Editing a nanobody against a Streptomyces SseB family protein

The target, an SseB family protein from an unclassified Streptomyces: MEGMYRGNGDPTALVDAFRRAAVLVPVTGGGLWSAAMGGVRWIYGFSSEVALARFALTQETSELSDWEYMTVFGARLLDVVIPAVQEPAGVALDVGSDRPMIFPPVMGIVPNAVALDARAGEGMFR

The starting binder, a nanobody of 113 residues: DVQLQASGGGSVQAGGSLRLSCVASQNLSRRRIAGWYRQVPGSQRERVALIFGRESEYAGSVEGRFTISRDNAKNSIYLQMNNLKPEDSAVYYCRAVIRRSYWGQGTQVTVSS

Folding the sequences together gives this model.
């Protein structure tokens, strides 16, 4: 995780590090915490319990009873969860921190079937 | 409605210790966020310690000297304050997020040189 924040300059290495990382994903009302922005559904993920807590404290929501979360590898988020969203989706890591990071729905990050930039090439195979 | 009762403040010489307690009227499970804050007159309330799950976080000015803990059987959170300094003098407030944020009434800590 830490190398991702220093901007080592290798996008493949950053995605690989994320895929191996354990990520806390808040669950609210039986669903995943997400937000729509820029035509993309952003699934919220957190690198630690205190990272999640810092975000939760900024939300000023009256709906918190218990902060439930599941822990999954980043690979599972990108390869399983994102395709199941059924709209363009990515992961927003550590929102509300000094160094948030995003994993957008593009080739090399998510499966090609749900990558936005893969659609430009789909017509060539018909 | 949730009530938080803070206690354990008082006067102590520099270098001394105090333990603050905060008792909630409802269960404080480890899936609930809790913390301690402090405020001196004329300043904004600042977070001193935060606990969620098995993790804790501290303000840099108190790291190594203060310890936050939780006892779910007693619906309580604690702040053990060691090696106290005059700049630690403040009203200390507990905070718990149950359905929303709830604050304790505050407990005064005074550290004399």
């Amino acid at each position: 995780m830490e190398g991702m924040y220093r901007g080592n300059g290798d996008p493949t290495a950053l995605v690989d590090a994320f895929r191996r990382a354990a990520v806390l994903v808040p669950v609210t009302g039986g669903g995943l915490w997400s937000a729509a922005m820029g035509g993309v559904r952003w699934i919220y993920g957190f690198s630690s319990e205190v990272a999640l807590a810092r975000f939760a404290l900024t939300q000023e929501t009256s709906e918190l009873s218990d902060w439930e979360y599941m822990t999954v590898f980043g690979a599972r988020l990108l390869d399983v969860v994102i395709p199941a969203v059924q709209e363009p989706a990515g992961v927003a890591l550590d929102v509300g921190s000094d160094r948030p990071m995003i994993f957008p729905p593009v080739m090399g990050i998510v499966p090609n079937a749900v990558a936005l930039d893969a659609r430009a090439g789909e017509g060539m195979f018909r | 409605d949730v009530q938080l009762q803070a206690s354990g403040g008082g006067s102590v010489q520099a270098g001394g210790s105090l333990r603050l307690s905060c008792v909630a009227s409802q269960n404080l499970s480890r899936r609930r966020i809790a913390g301690w804050y402090r405020q001196v007159p004329g300043s904004q309330r600042e977070r001193v310690a935060l606990i969620f799950g098995r993790e804790s976080e501290y303000a840099g000015s108190v790291e190594g000297r203060f310890t936050i803990s939780r006892d779910n059987a007693k619906n309580s959170i604690y702040l053990q304050m060691n090696n106290l300094k005059p700049e630690d003098s403040a009203v200390y407030y507990c905070r718990a997020v149950i359905r929303r944020s709830y604050w304790g009434q505050g407990t005064q800590v005074t550290v004399s040189s």

The site spans target Ser48 to Tyr69. A helix presents acidic Glu49, basic Arg54 and nonpolar Val50, Leu52, Ala53, Ala56 and Leu57. A largely polar, acidic loop follows, bringing target Trp67 alongside the helix. All three binder loops, CDR1 to CDR3, meet this surface.

Target residues are marked as such, and all others are the binder's, numbered sequentially rather than by an antibody scheme. None of these binders has been made or assayed; structures and outcomes alike are computed. Each design is built from and compared with the incumbent, the best so far.

1. Problem: If I introduce Ile33Leu/Leu50Phe, does binding go down? Solution: Yes, predicted binding drops, and the starting binder remains the incumbent. Ile33 and Leu50 both rest against target Ala53 and Leu57, and Ile33 also meets target Trp67. The variant cannot be placed reliably, so its contacts are unknown. Both replacements are hydrophobic, which suggests that shape or bulk matters on this patch.

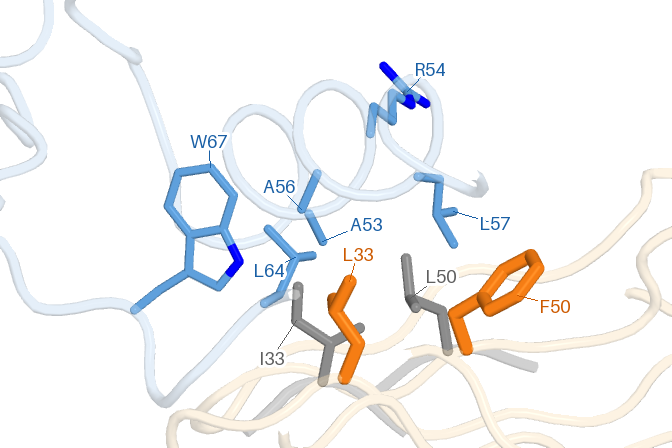
Ile33Leu/Leu50Phe beside target Ala53, Leu57 and Trp67, with old side chains gray, new ones orange and target residues blue. The close-ups each come from a single predicted structure, whose polar contacts are dashed; some don't hold up in repeat predictions, and the text doesn't count them.

2. Problem: With Arg32Phe/Ile33Thr/Arg99Lys, does the binder become less sticky toward the target? Solution: Yes, it is predicted to be less sticky, and the edits are dropped. Arg32 forms a salt bridge with target Asp66, which phenylalanine cannot make, while threonine brings a hydroxyl to the nonpolar contacts of Ile33. Lysine keeps the charge at 99. With no dependable structure, the first two edits are only suspects.

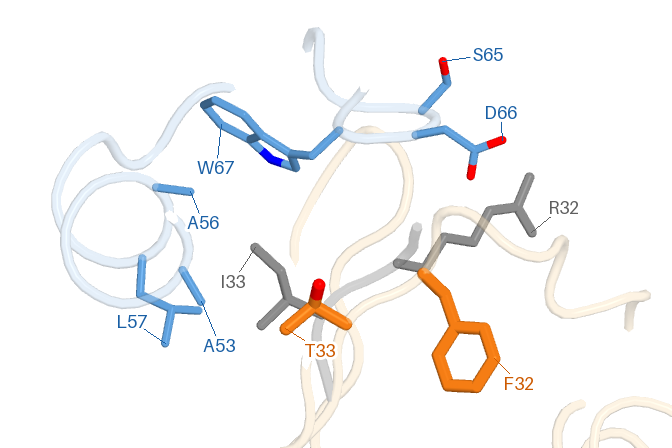
Arg32Phe/Ile33Thr near target Ala53, Leu57, Asp66 and Trp67.

3. Problem: Does Arg32Ile/Arg99Tyr leave binding intact? Solution: No, it impairs predicted binding, so the incumbent stays. Arg99 bonds to target Glu63 and Leu64 backbone to backbone, which another side chain could in principle allow. Although the variant's placement is uncertain, removing the charge opposite target Asp66 is again a plausible cost.

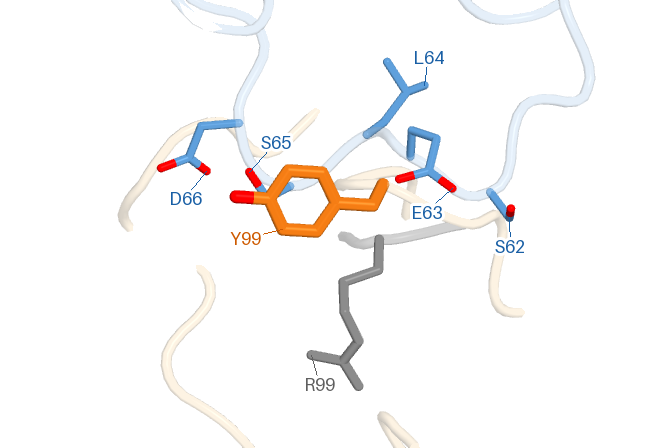
Arg99Tyr beside target Ser62, Glu63 and Leu64.

4. Problem: Does the Arg95Tyr variant bind less well than the incumbent? Solution: Yes, it is predicted to bind less well, and Arg95 is kept. The arginine only grazes target Leu57, and the variant settles into no clear position. So light a contact does not explain the loss.

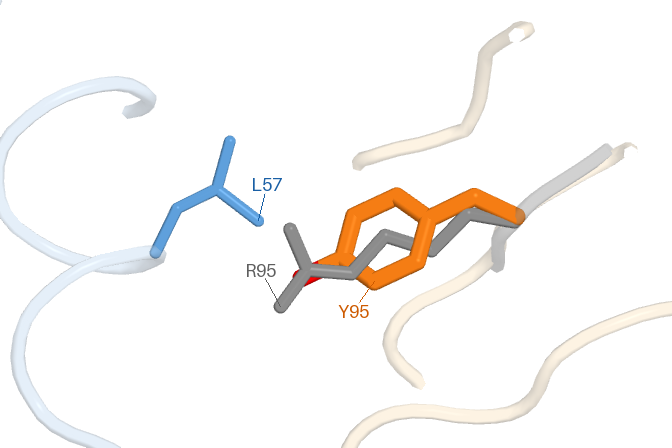
Arg95Tyr next to target Leu57.

5. Problem: Is binding lost with Arg95Val/Arg100Ala? Solution: Yes, computed binding declines, and neither edit is retained. Arg100 lies against target Ser62 in the incumbent; the new contacts cannot be read with confidence. Removing two positive charges may weaken attraction to the acidic loop, though design 4 suggests that replacing Arg95 could be enough.

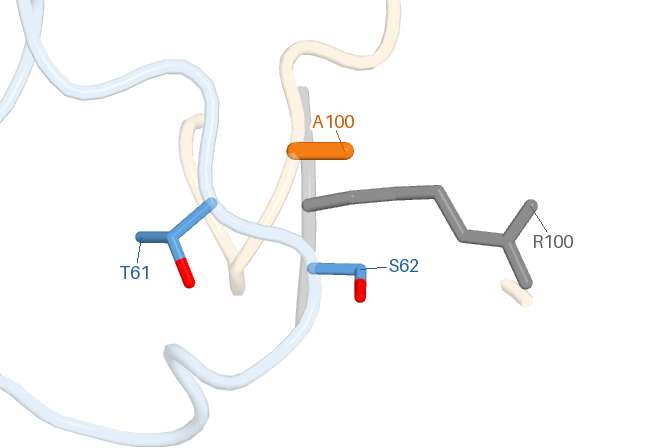
Arg100Ala near target Thr61 and Ser62.

6. Problem: Does Ile98Tyr strengthen the binder's hold on the target? Solution: Yes, it strengthens predicted binding, and this design becomes the incumbent. Ile98 shares a backbone hydrogen bond with target Ser65, whereas Tyr98 merely brushes target Leu64 and Ser65. Neighboring Arg99 and Arg100 also loosen their contacts. The gain belongs to this single edit, but the contacts do not account for it.

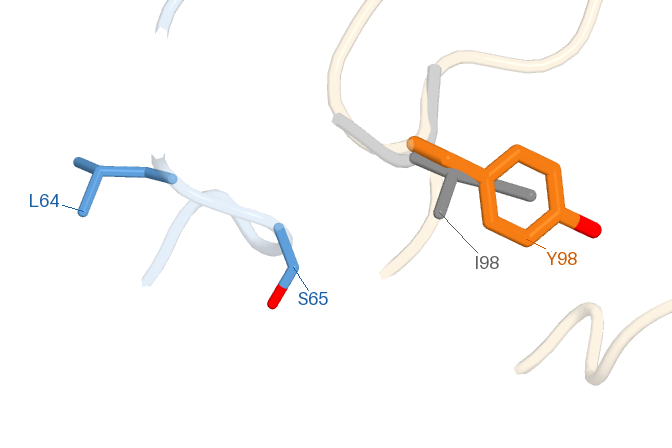
Ile98Tyr beside target Leu64 and Ser65.

7. Problem: If I introduce Glu55Arg/Arg99Met, does binding go down? Solution: Yes, predicted binding drops sharply, and the edits are discarded. Glu55 hydrogen-bonds to the backbone of target Glu49 and Val50, while Arg99 now only skims the loop. No trustworthy complex emerges. Exposed backbone NH groups at the start of a helix suit a carboxylate, which may outweigh the repulsion between Glu55 and target Glu49.

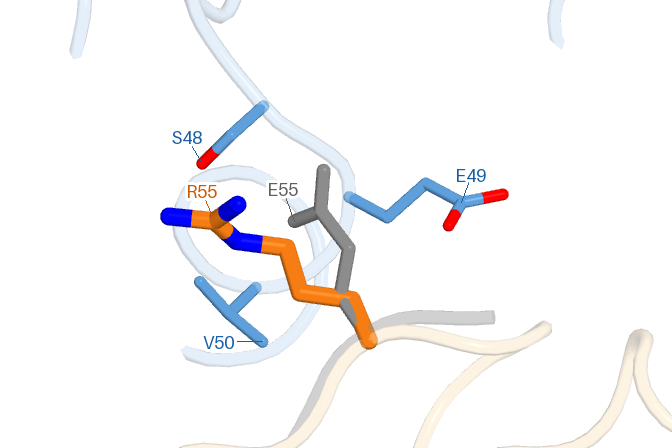
Glu55Arg at target Ser48, Glu49 and Val50.

8. Problem: With Leu50Met/Glu55Arg, does the binder become less sticky? Solution: Yes, far less sticky by prediction, so the incumbent stands. Methionine puts a more flexible chain where Leu50 meets target Ala53 and Leu57, but the new arrangement is unresolved. Two large losses now share Glu55Arg, making it the likelier cause, although neither isolates it.

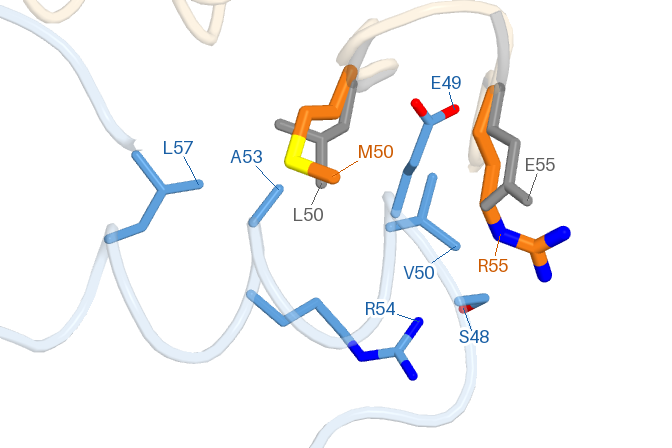
Leu50Met/Glu55Arg near target Glu49, Val50, Ala53 and Leu57.

9. Problem: Does Phe52Tyr/Ser56Gly leave binding intact? Solution: No, it severely impairs modelled binding, and both edits are dropped. Phe52 nestles among target Glu49, Leu52, Ala53 and Tyr69, while Ser56 hardly reaches target Val50. The variant has no reliable fit. The added hydroxyl may lack room, or glycine may make CDR2 too flexible.

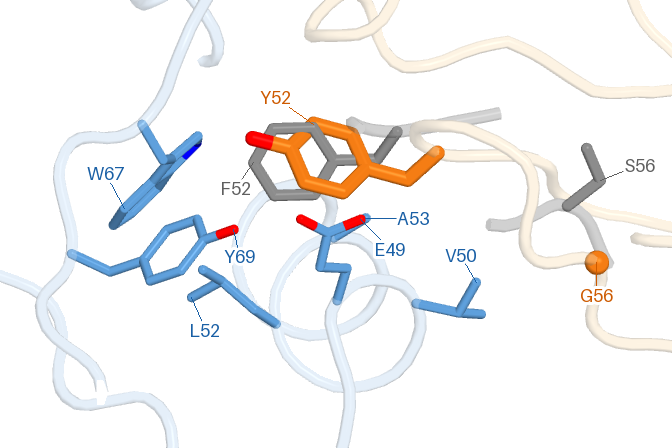
Phe52Tyr/Ser56Gly among target Glu49, Val50, Leu52, Ala53 and Tyr69.

10. Problem: Does the Glu55Asp/Ser56Thr variant bind less well than the incumbent? Solution: Yes, it is expected to bind far less well, and it is set aside. Its contacts are uncertain. Aspartate keeps the charge but is one carbon shorter, so it may fall short of the backbone of target Glu49 and Val50. Threonine adds a methyl group at the interface's edge.

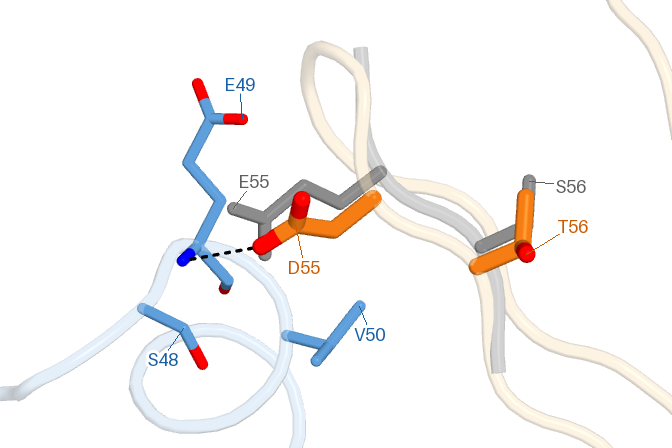
Glu55Asp/Ser56Thr beside target Ser48, Glu49 and Val50.

11. Problem: Is binding lost with Ser56Thr/Arg100Tyr? Solution: No, predicted binding improves, and both edits join the incumbent. Arg100 has no steady partner, whereas Tyr100 leans on target Thr61. Thr56, like serine, just grazes target Val50. Elsewhere, Arg31 gains a backbone hydrogen bond with target Trp67, and Arg95 bonds to the backbone of target Leu57, so the benefit may be partly indirect. Tolerance of Thr56 here points to Glu55Asp as the trouble in design 10.

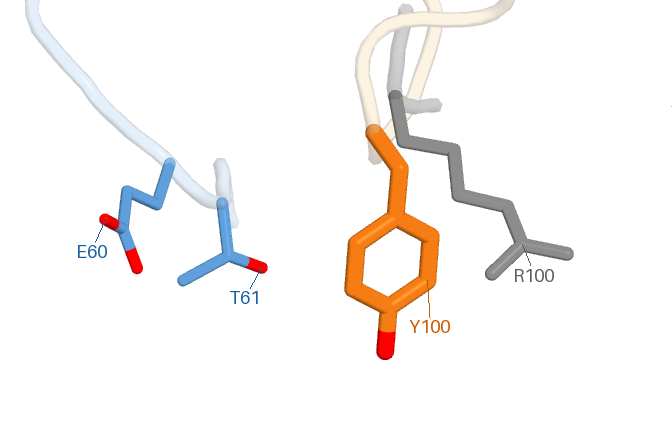
Arg100Tyr near target Glu60 and Thr61.

12. Problem: Does Arg31Tyr/Arg99Thr strengthen the binder's hold? Solution: No, predicted binding gets much weaker, and the incumbent stays. Arg31 lies against target Asp66 and Glu68, forms a salt bridge with the latter, and pairs its backbone with target Trp67. Arg99 makes a backbone bond with target Ser62. The variant cannot be positioned confidently, but tyrosine cannot supply that salt bridge, which may explain the loss.

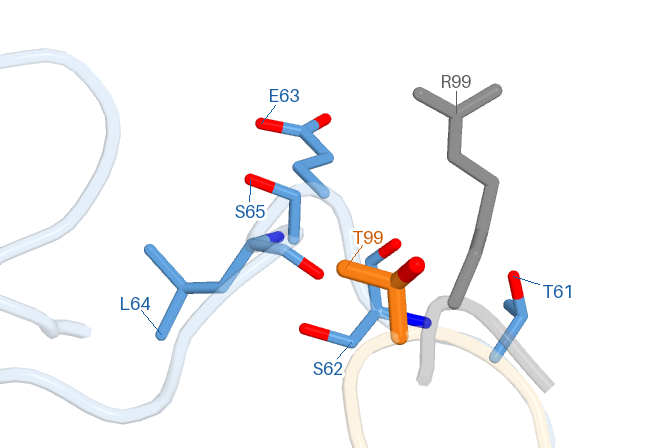
Arg99Thr along target Thr61 to Ser65.

13. Problem: If I introduce Arg32Lys/Arg54Gly/Val97Leu, does binding go down? Solution: No, predicted binding goes up, and all three edits carry forward. Lys32 preserves the salt bridge with target Asp66, and Gly54 keeps the backbone bond to target Glu49. Where Val97 scarcely reaches target Leu57 and Trp67, the longer Leu97 sits against both and target Ala56. Leu50 also picks up target Val50. Better filling at 97 is a reasonable explanation, though no edit is isolated.

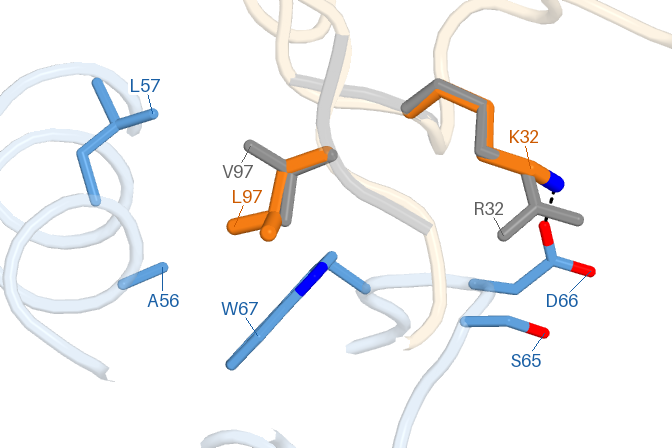
Arg32Lys/Val97Leu beside target Ala56, Leu57, Asp66 and Trp67.

14. Problem: With Arg31Phe/Thr56Ile, does the binder become less sticky? Solution: Yes, it is computed to be much less sticky, and the edits are rejected. No clear binding position emerges. Thr56 has only a glancing contact with target Val50, so suspicion falls more heavily on removing the charge that Arg31 offers target Glu68.

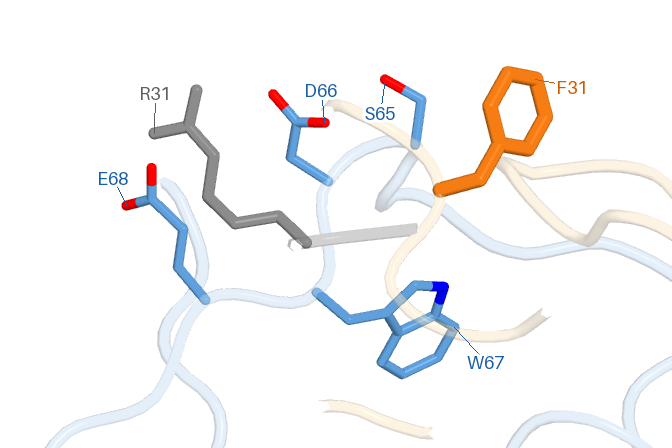
Arg31Phe near target Asp66, Trp67 and Glu68.

15. Problem: Does Tyr100Arg leave binding intact? Solution: Yes, predicted binding is essentially untouched, and the incumbent keeps Tyr100. The ring's contact with target Thr61 gives way to a faint touch on target Glu60, and Leu50 slips off target Val50. Those contacts appear dispensable here, which cautions against crediting Tyr100 alone for design 11.

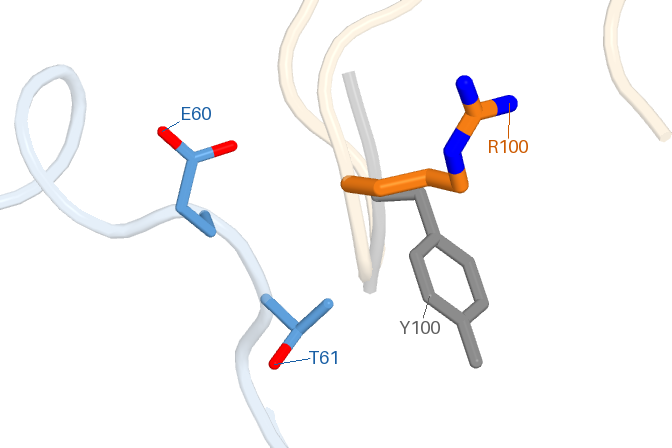
Tyr100Arg near target Glu60 and Thr61.

16. Problem: Does the Arg31Met/Gly54Asn variant bind less well than the incumbent? Solution: Yes, far less well by prediction, so neither edit stays. Methionine is long and flexible like arginine but has no charge for target Glu68. Asparagine could also disturb the backbone bond from position 54 to target Glu49, and the variant's geometry is too uncertain to tell. Still, three large losses now share an uncharged residue at 31.

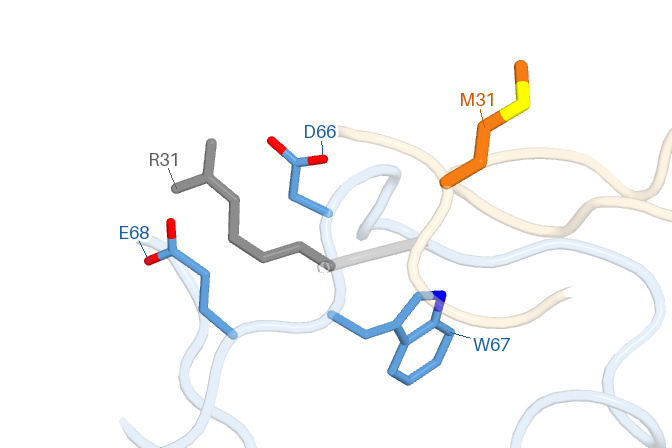
Arg31Met beside target Asp66, Trp67 and Glu68.

17. Problem: Is binding lost with Ile33Pro/Phe52Ala/Tyr100Arg? Solution: Yes, modelled binding declines, and the incumbent remains. Pro33 keeps isoleucine's partners, but Ala52 meets only target Glu49 and Val50, giving up the ring's contacts with target Leu52, Ala53, Trp67 and Tyr69. Arg100 finds no stable partner, and Arg31 loses its packing and backbone bond. New contacts from Lys32 and Arg47 evidently do not compensate. The missing ring is a likely contributor.

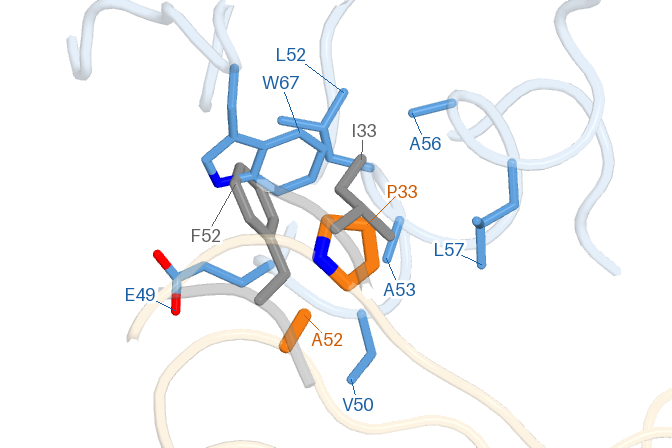
Ile33Pro/Phe52Ala among target Glu49, Leu52, Ala53, Leu57 and Trp67.

18. Problem: Does Ser29Asn/Leu50Glu/Phe52Asp strengthen the binder's hold? Solution: No, predicted binding gets far weaker, and the edits are dropped. Ser29 has no lasting contact, while Leu50 and Phe52 cover largely nonpolar surface. The variant yields no credible complex. Burying two carboxylates there would probably be costly, since they must shed water and approach acidic target Glu49.

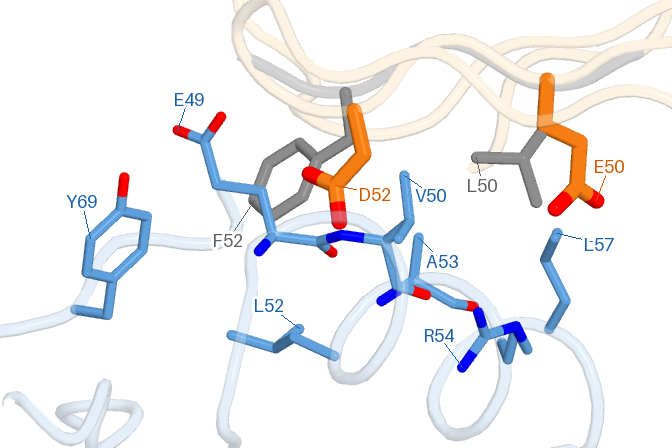
Leu50Glu/Phe52Asp near target Glu49, Val50, Leu52 and Ala53.

19. Problem: If I introduce Ile33Val/Leu97Gln, does binding go down? Solution: No, predicted binding goes up, and this design becomes the incumbent. Val33 keeps target Ala53 and Leu57 but releases target Trp67. Gln97 still rests on target Ala56 and trades leucine's other packing for hydrogen bonds to that residue's backbone and to target Trp67. Ser29 gains a hydrogen bond to target Asp66, and Arg31 a salt bridge with target Glu49, while Leu50 and Glu57 lose some packing. The new polar bonds may drive the gain, but the two edits cannot be separated.

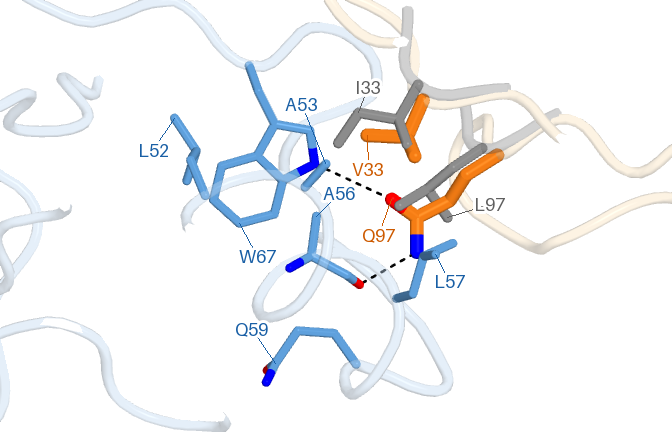
Ile33Val/Leu97Gln beside target Ala53, Ala56, Leu57 and Trp67.

Design 19 is the best overall, with far better predicted binding than the start and a confidently modelled interface. It carries Arg32Lys/Ile33Val/Arg54Gly/Ser56Thr/Val97Gln/Ile98Tyr/Arg100Tyr.

Its sequence: DVQLQASGGGSVQAGGSLRLSCVASQNLSRRKVAGWYRQVPGSQRERVALIFGGETEYAGSVEGRFTISRDNAKNSIYLQMNNLKPEDSAVYYCRAQYRYSYWGQGTQVTVSS

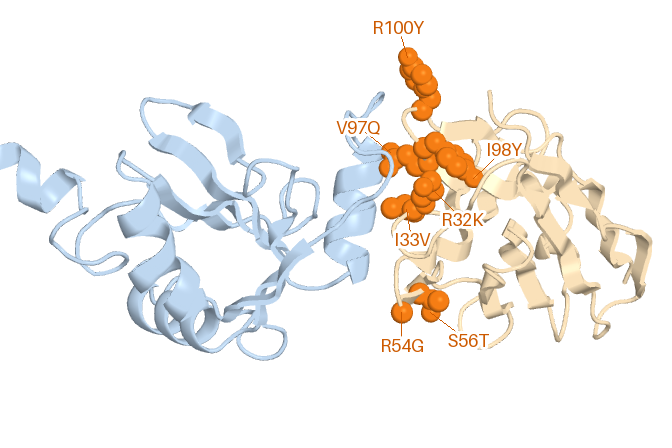
The whole final complex, with the target pale blue, the binder pale orange and side chains that differ from the start as orange spheres.

What does this target want? Along its acidic loop, the predictions favor positive charge: arginine at 31 for target Glu68 and nearby Glu49, and lysine or arginine at 32 for target Asp66. On the helix, they favor isoleucine or valine at 33, leucine at 50 and phenylalanine at 52. Glu55 holds the backbone at the helix's start, and Glu57, never edited, pairs with target Arg54.

In CDR3, the predictions favor Arg95 and Tyr98, each supported by a single edit that contacts leave unexplained. Position 97 appears to benefit from reaching target Ala56 and Trp67, with hydrogen-bonding glutamine in the best design. Position 100 accepts tyrosine or arginine.

The predictions argue against neutralizing 31, 32 or 95, shortening Glu55 or reversing its charge, replacing Phe52, and placing acids on the nonpolar patch. Most of these warnings come from combined edits and remain inferences.